A nanobody against an archaeal core-binding domain

A leucine sits on one of the target's helices, with two acidic residues a turn before it and a lysine a turn after: a greasy spot in charged surroundings. The target is a core-binding (CB) domain-containing protein from Thaumarchaeota archaeon RBG_16_49_8, and the binder is a nanobody. Every structure here is modelled, and every effect on binding comes from a computed interface score rather than an experiment.

The target sequence is: MEKSVSDFESVQKWKEHLAPRVSHMAVENYLWALGVFCNWAKKNPDELILEMVKSASSEDFKTSSSSRIMAYQLQDRSTTKRSKALIVKALASFYENNRVTIGD

The starting nanobody is: QVQLQESGGGLVQAGGSLRLSCAASGSTFGIFLMGWYRQAPGKLRELVAAITSGGTTEYADSVKGRFTISRDNAKNTVYLQMNSLKAEDTAVYYCNALESRRGGFRQYWGQGTQVTVSS

The two are predicted to dock like this:
Amino acid sequence: MEKSVSDFESVQKWKEHLAPRVSHMAVENYLWALGVFCNWAKKNPDELILEMVKSASSEDFKTSSSSRIMAYQLQDRSTTKRSKALIVKALASFYENNRVTIGD
Amino acid sequence: QVQLQESGGGLVQAGGSLRLSCAASGSTFGIFLMGWYRQAPGKLRELVAAITSGGTTEYADSVKGRFTISRDNAKNTVYLQMNSLKAEDTAVYYCNALESRRGGFRQYWGQGTQVTVSS
């Protein structure tokens, strides 16, 4: 049984950011959407952050995360147009909340 | 503030091993990730290995199978075991930590430790 995305530190940090800003239902929808993406990508949420840290060693985090999201949009054939839009939005929110700036 | 102190660098023959340590001190609460970068003269600093507080790891392709990162949470210390060292591993190795902050992470860097691999 896969570990829930909510069990990951990167997701707990994201939930804490979201909770005072959006409804409980919106938080649940974002968590679901991240879970679908993680299953598609075969990576857990912390692995997504590490992937960006590794990629950002040669380019900034924003560029790397945007490219990841764009690749998902182009490659995923398994979700509805509406669900894909929610997943893209959730991913952008997740990466933004876990952003790393390069340099001192 | 988080302060990072590297140790364990030095001169080693090709094929040999070294173990780097990095101890974090100060306000270490909320450190999500610790890791190692390296920089050789004339090159960009590159990620070598990283480990999250939950134990998830990542490695540069060039060191997979040779280097192992581990973490001792009780000591706030991360280790890099470097085996089968090659001349191209010669660099200054920097410890890095990411502290969770609202809206992102704050980075901290150590002063670096020299690793030199002779042929």

Numbering runs straight along each chain, with no antibody scheme. That leucine is the target's Leu50, and the nanobody's CDR1 and CDR2 loops gather around it, while CDR3 lies against target Lys13 and Asn98 to Val100. Mutations are always in the nanobody. Each design is compared with the parent sequence, meaning the best so far, which stays in place unless a design beats it.

We begin in CDR3 with Leu98→Asp + Gly103→Lys + Gly104→Ile. Leu98 rests on target Val100, Gly103 grazes the target, and the backbone of Gly104 hydrogen-bonds to target Lys13. Predicted binding is greatly reduced. No reliable pose emerges, so we can only suspect that a charge beside valine, or bulk in a flexible glycine pair, is costly.

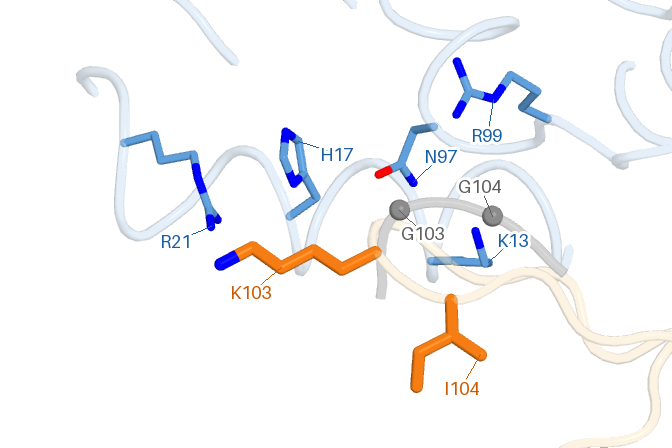
Gly103→Lys and Gly104→Ile are laid onto the parent's pose near target Lys13, Asn97 and Arg99, with old side chains gray, new ones orange and target residues blue. In every panel, a dashed line is a polar contact in that particular model; the description keeps to bonds found in a majority of the models.

Next comes Glu58→Thr + Phe105→Tyr + Gln107→Ala. Glu58 touches target Leu50 and forms a salt bridge with Lys54. Phe105 lies against target Lys13, Asn98 and Val100, and Gln107 against Val100. Predicted binding is improved, and this becomes the parent sequence. Thr58 keeps only the leucine contact and Ala107 hardly reaches the target, but Tyr105 adds a hydrogen bond to target Asn98, and the nanobody's Trp109 meets target Ile102. These gains may outweigh the lost salt bridge, though no one mutation can take the credit.

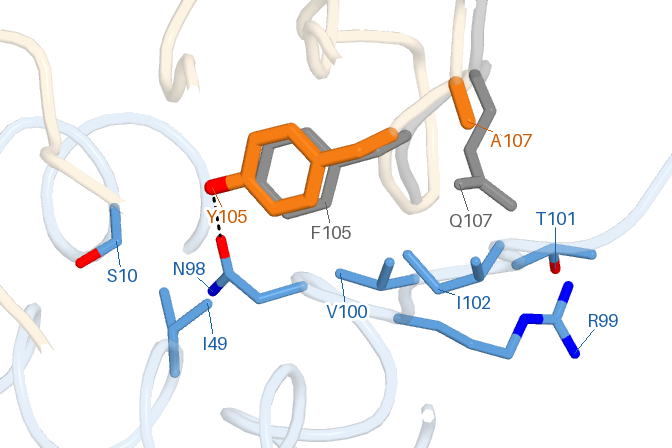
Phe105→Tyr and Gln107→Ala are shown with target Asn98, Val100 and Ile102.

Leu33→Ile changes a CDR1 residue that sits on target Leu50. The result is superior by the score and is carried forward. Ile33 holds the same partner, while the nanobody's Leu98 gains contact with target Ile102. Branching nearer the backbone perhaps lets the two surfaces settle together better.

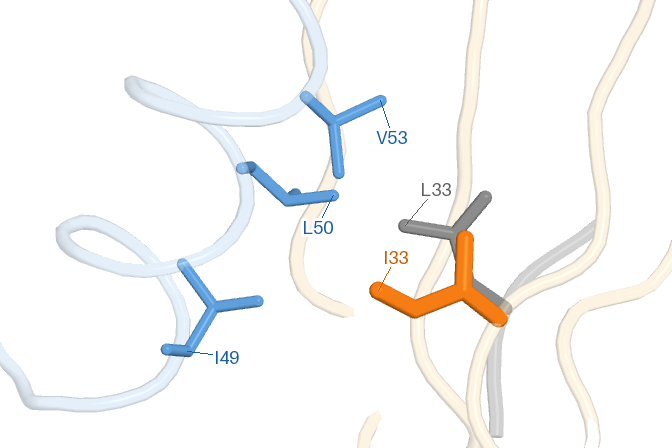
Leu33→Ile is shown with target Ile49, Leu50 and Val53.

Ser53→Thr adds a methyl group to a residue that hydrogen-bonds to target Glu9. Predicted binding is essentially unchanged, so serine stays. Threonine makes the same bond, and its methyl apparently adds little.

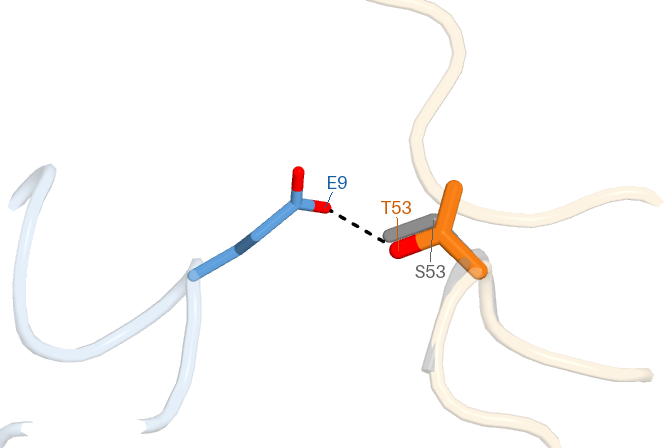
Ser53→Thr is shown beside target Glu9.

Now consider Ala50→Ser + Tyr59→His + Gly104→Tyr. The nanobody's Ala50 brushes target Leu50, while Tyr59 and Gly104 use their backbones to bond to target Lys54 and Lys13. The combination is computed to be unfavorable. Ser50 remains marginal, and Tyr104 keeps its bond and reaches target Arg99 and Thr101. However, the pose shifts, His59 loses Lys54, and the nanobody's Thr52 loses a hydrogen bond to target Asp46. Making room for the new ring may displace contacts elsewhere.

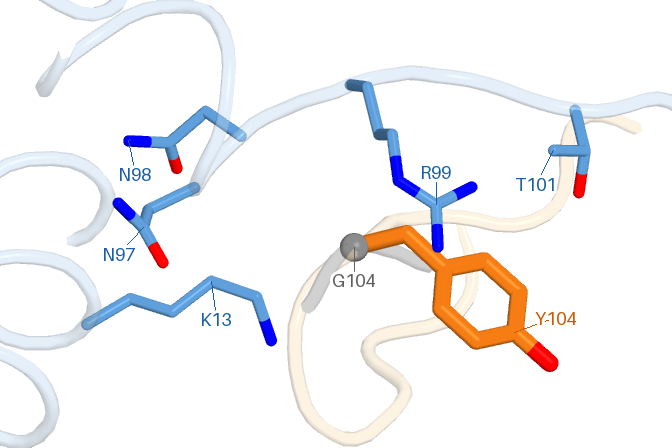
Gly104→Tyr is shown with target Lys13, Arg99 and Thr101.

In Ile33→Leu + Thr57→Gly + Gly104→Ser, the first two positions meet target Leu50, Thr57 only faintly, and the third bonds to target Lys13. We expect a much weaker binder. Those contacts all survive, and Leu33 even adds target Val53, so they do not explain the drop. Leucine at 33 has already scored below isoleucine, which may account for part of it.

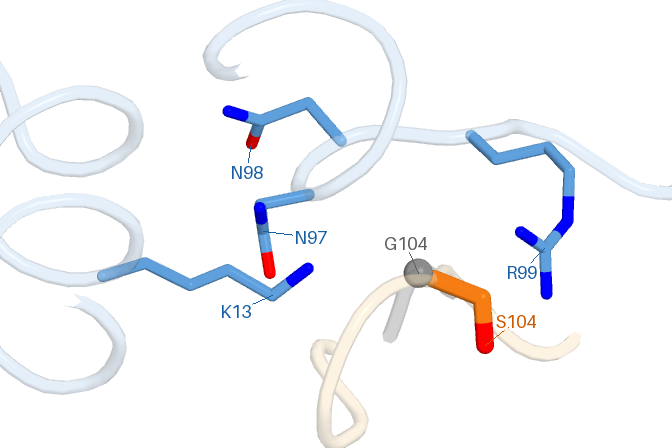
Gly104→Ser is shown with target Lys13, Asn97 and Asn98.

Phe32→Tyr + Gly104→Ile + Tyr105→Phe effectively moves a hydroxyl from one ring to another and enlarges the glycine. Phe32 covers target Glu9, Ser10 and Asp46, while Gly104 bonds to target Lys13 and Tyr105 to target Asn98. This design is inferior by the score. Tyr32 gains a hydrogen bond to Asp46, but both of those CDR3 bonds disappear, which plausibly costs more.

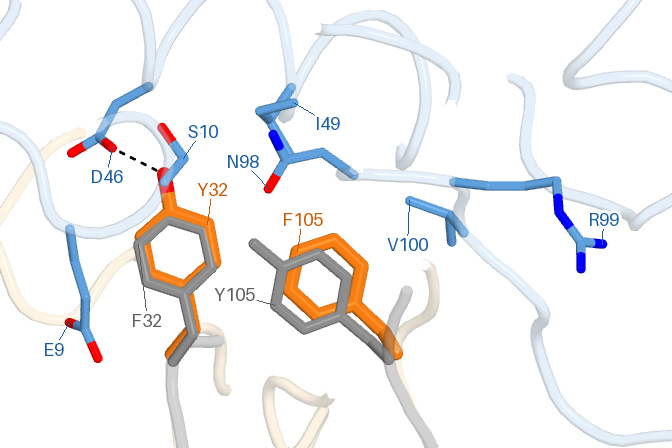
Phe32→Tyr and Tyr105→Phe are shown with target Glu9, Asp46, Asn98 and Val100.

With Phe32→Lys + Thr56→Ile + Arg102→Thr, we alter the ring over target Glu9, a threonine against target Asp46, Glu47 and Leu50, and an arginine that skims target Lys13. Predicted binding is reduced. Thr102 stays peripheral. Lys32 forms a salt bridge with Glu9 but gives up Ser10 and Asp46, and the nanobody's residues 52 and 56 also leave Asp46. One charge pair seems a poor exchange for that coverage.

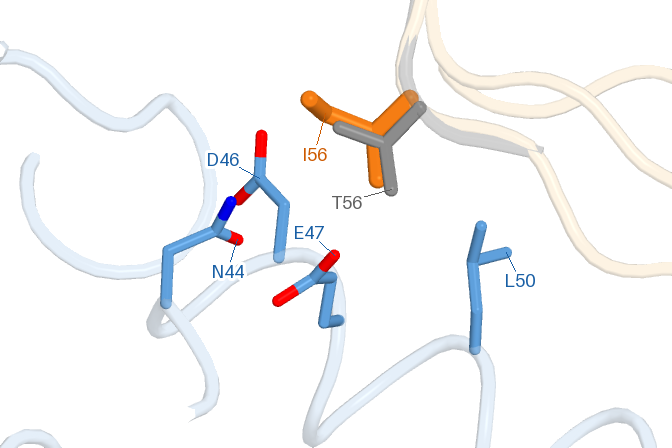
Thr56→Ile is shown with target Asp46, Glu47 and Leu50.

Ser53→Gly + Gly54→Leu + Tyr59→Phe lies wholly in CDR2. Ser53 bonds to target Glu9, Gly54 just reaches target Asp46, and the backbone of Tyr59 bonds to target Lys54. The change is computed to be strongly unfavorable. The model cannot place this nanobody with confidence. Removing Glu9's partner and putting a greasy side chain in a turn facing acids are both possible causes.

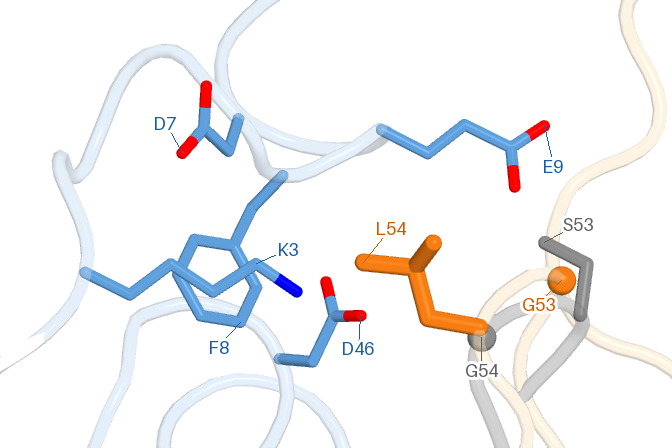
Ser53→Gly and Gly54→Leu are shown near target Asp7, Glu9 and Asp46.

Take Thr56→Ile + Thr58→Val + Ser100→Tyr. Both threonines touch target Leu50, Thr56 also meets target Asp46 and Glu47, and Ser100 rests on target Lys13. A weaker binder is expected. Val58 and Tyr100 keep their partners, but Ile56 retains only Leu50, and the nanobody's Thr52 again loses Asp46. That loss accompanies both Ile56 designs, suggesting that this acidic edge suits a small polar residue.

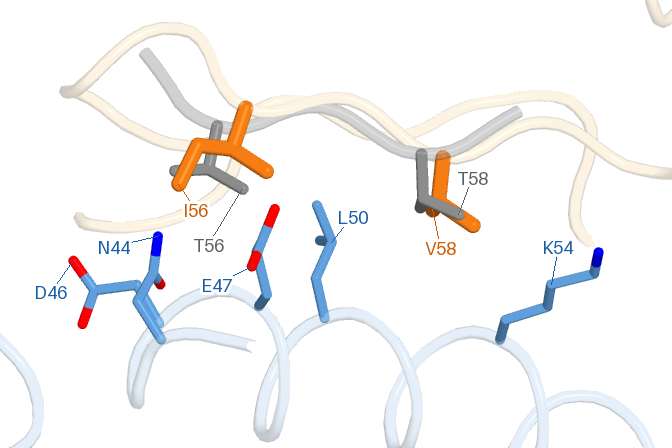
Thr56→Ile and Thr58→Val are shown with target Asp46, Glu47, Leu50 and Lys54.

Phe32→Tyr + Ile33→Pro + Gly54→Trp changes the ring over target Glu9, the isoleucine on target Leu50 and the glycine near target Asp46. Predicted binding falls sharply, and there is no dependable pose to inspect. Tyr32 has been accommodated before, so suspicion falls on proline constraining the backbone or tryptophan crowding the turn.

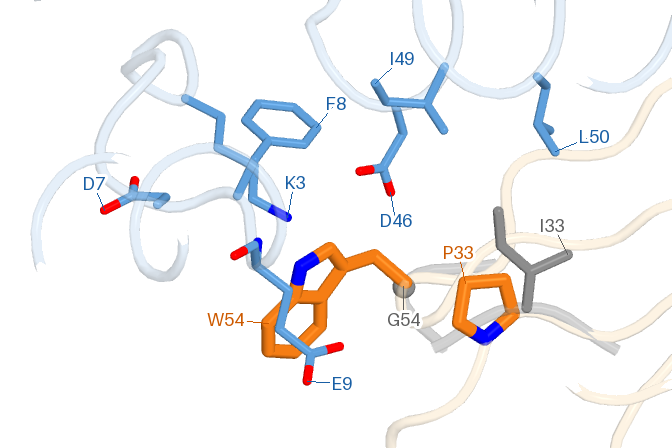
Ile33→Pro and Gly54→Trp are laid onto the parent's pose near target Glu9, Asp46 and Leu50.

Thr52→Asn replaces a residue that hydrogen-bonds to target Asp46 and also leans on Asp46 and Leu50. The score is about level, and threonine stays. Asparagine keeps the bond but loses the packing, and in a shifted pose the nanobody's Tyr37 trades target Ile102 for Leu50 and Val53. Gains and losses appear to cancel.

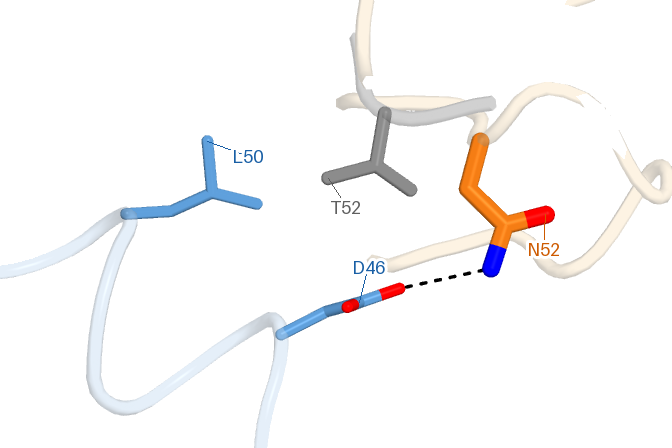
Thr52→Asn is shown with target Asp46 and Leu50.

For Phe32→Leu + Ile33→Leu + Ser100→Gln, the original partners are the target's Glu9, Ser10 and Asp46 for the ring, Leu50 for the isoleucine and Lys13 for the serine. The design is far inferior by the score. Leu32 reaches only Glu9, Gln100 finds no lasting partner, and the pose moves. Leu33 stays on Leu50, but the nanobody's Thr52 and Thr56 slip off it. Thinner coverage of these patches is a likely cause.

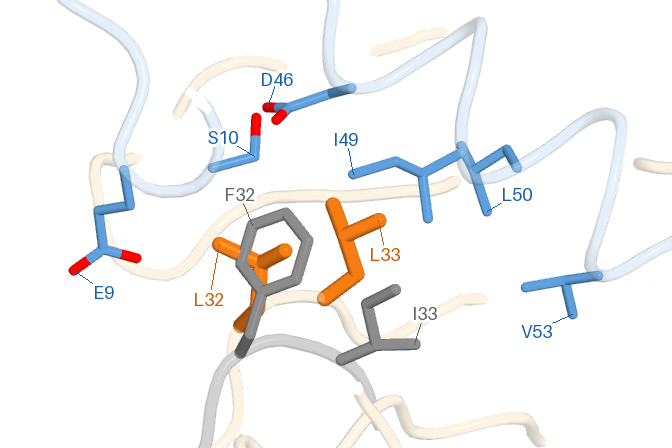
Phe32→Leu and Ile33→Leu are shown with target Glu9, Ser10, Asp46 and Leu50.

Ile33→Tyr + Thr52→Trp + Thr56→Tyr puts aromatic rings at three positions that touch target Leu50, the latter two also meeting target Asp46. Predicted binding is reduced. The pose shifts, with Tyr33 still on Leu50 and Tyr56 bonding to target Asn44 and Glu47, but Trp52 loses the bond to Asp46 and the nanobody's Thr58 leaves Leu50. The rings are probably too bulky to fit together here.

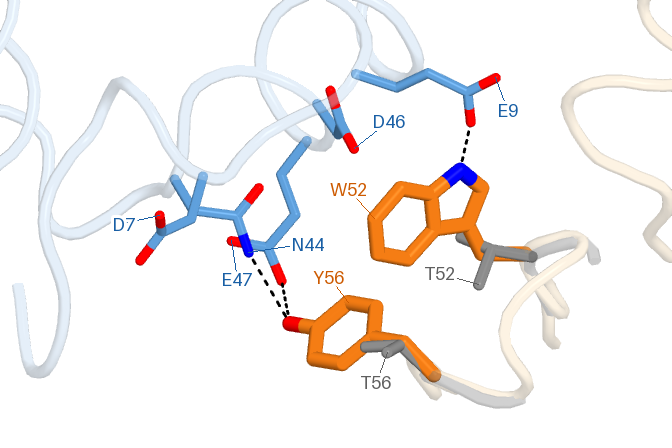
Thr52→Trp and Thr56→Tyr are shown near target Asn44, Asp46 and Glu47, with the parent laid onto the new pose.

In Thr58→Asp + Gly103→Tyr + Tyr105→Phe, the threonine touches target Leu50, the glycine skirts target Glu96 and its neighbors, and the tyrosine bonds to target Asn98 and the backbone of Arg99. The outcome is computed to be unfavorable. Asp58 stays on Leu50 and Tyr103 gains a bond to Glu96, but Phe105 loses both bonds, and packing on target Ile102 thins. As in the earlier return to phenylalanine, the missing hydroxyl may matter.

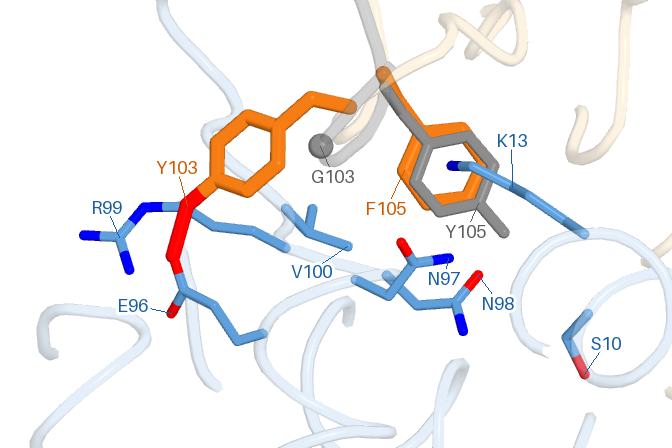
Gly103→Tyr and Tyr105→Phe are shown with target Glu96, Asn98 and Arg99.

Thr52→Ile + Tyr59→Asn + Arg102→Lys alters the hydrogen-bond partners of target Asp46 and Lys54, plus the arginine skimming target Lys13. This is expected to be a far weaker binder. Asn59 keeps its backbone bond. Ile52 still packs against Asp46 but cannot bond to it, and Lys102 lies near the like charge of target Arg21. A covered, unpartnered acid and some repulsion could both contribute.

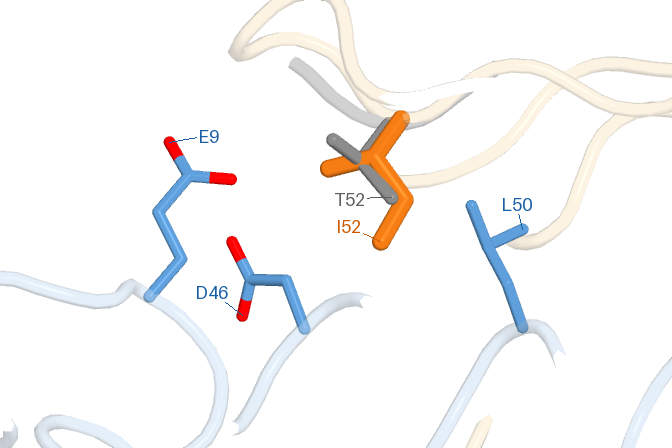
Thr52→Ile is shown with target Asp46 and Leu50.

Ser53→Thr + Thr58→Glu + Glu99→Lys changes the serine bonded to target Glu9, the threonine on target Leu50 and a glutamate with no stable partner. Predicted binding hardly moves, and the parent sequence stands. Thr53 keeps its bond and Lys99 stays free. Glu58 restores the salt bridge to target Lys54, but the nanobody's Thr52 loses target Asp46, perhaps offsetting the gain.

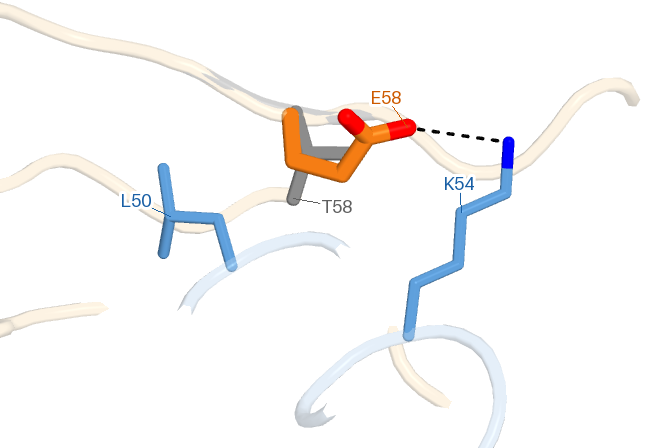
Thr58→Glu is shown with target Leu50 and Lys54.

Now take Ser53→Arg + Gly103→Ile + Ala107→Gln. Ser53 bonds to target Glu9, while the glycine lightly touches target Lys13, Glu96, Asn97 and Arg99, and the alanine target Thr101 and Ile102. Predicted binding is improved, making this the parent sequence. Arg53 forms a salt bridge with Glu9, and Ile103 lies on target His17. Gln107 packs on Ile102 and bonds to the backbone of the target's Gly103. The nanobody's Tyr105 gives up its backbone bond to Arg99, but its residues 102 and 104 gain backbone bonds to target Asn97. Charge pairing and a better-seated CDR3 may both help, though their shares cannot be separated.

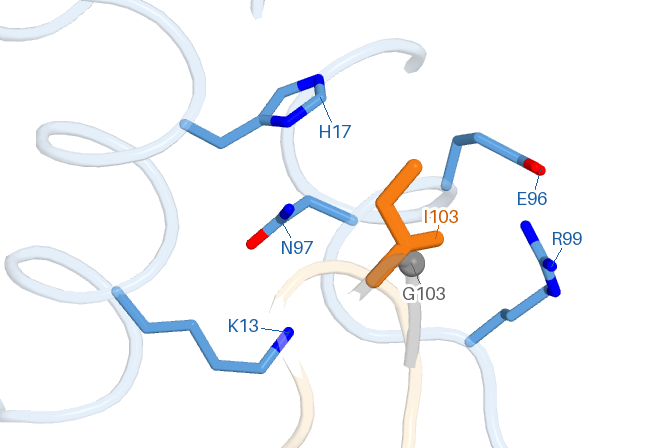
Gly103→Ile is shown with target Lys13, His17 and Asn97.

That design is the best overall, with a confidently modelled interface and predicted binding far above the start. It carries Leu33→Ile + Ser53→Arg + Glu58→Thr + Gly103→Ile + Phe105→Tyr, with position 107 back at glutamine.

The final sequence is: QVQLQESGGGLVQAGGSLRLSCAASGSTFGIFIMGWYRQAPGKLRELVAAITRGGTTTYADSVKGRFTISRDNAKNTVYLQMNSLKAEDTAVYYCNALESRRIGYRQYWGQGTQVTVSS

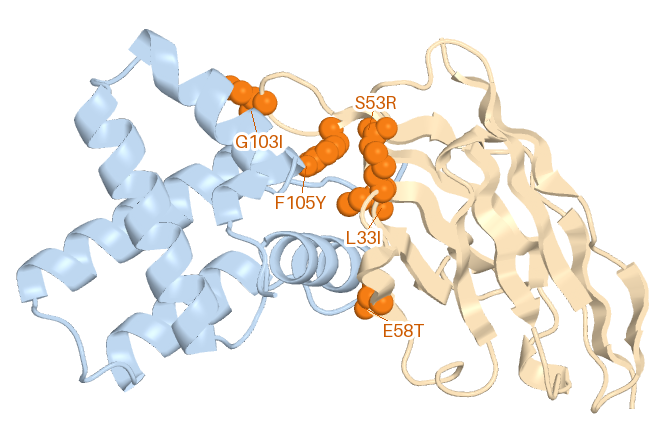
The final complex has the target in pale blue and the nanobody in pale orange, with side chains that differ from the start as orange spheres.

So what does this target want? Around its Leu50, the predictions favor compact nanobody side chains: isoleucine at 33, the one gain shown in isolation, and threonines at 52, 56 and 58. Its acidic patch suits phenylalanine at 32, a small hydrogen-bond donor at 52 for Asp46, and a partner at 53 for Glu9, arginine in the best design. A salt bridge from 58 to target Lys54 appears optional.

In CDR3, the predictions favor tyrosine at 105 for target Asn98 and accept isoleucine at 103 against target His17. Target Ile102 is enclosed by the nanobody's Tyr37, Leu98, Gln107 and Trp109.

They argue against crowding Leu50 with rings, removing the polar groups at 52 and 56, or replacing the nanobody's glycines at 54 and 104. Those warnings all come from combined mutations, so they are tentative, and whether any of these designs really binds remains untested.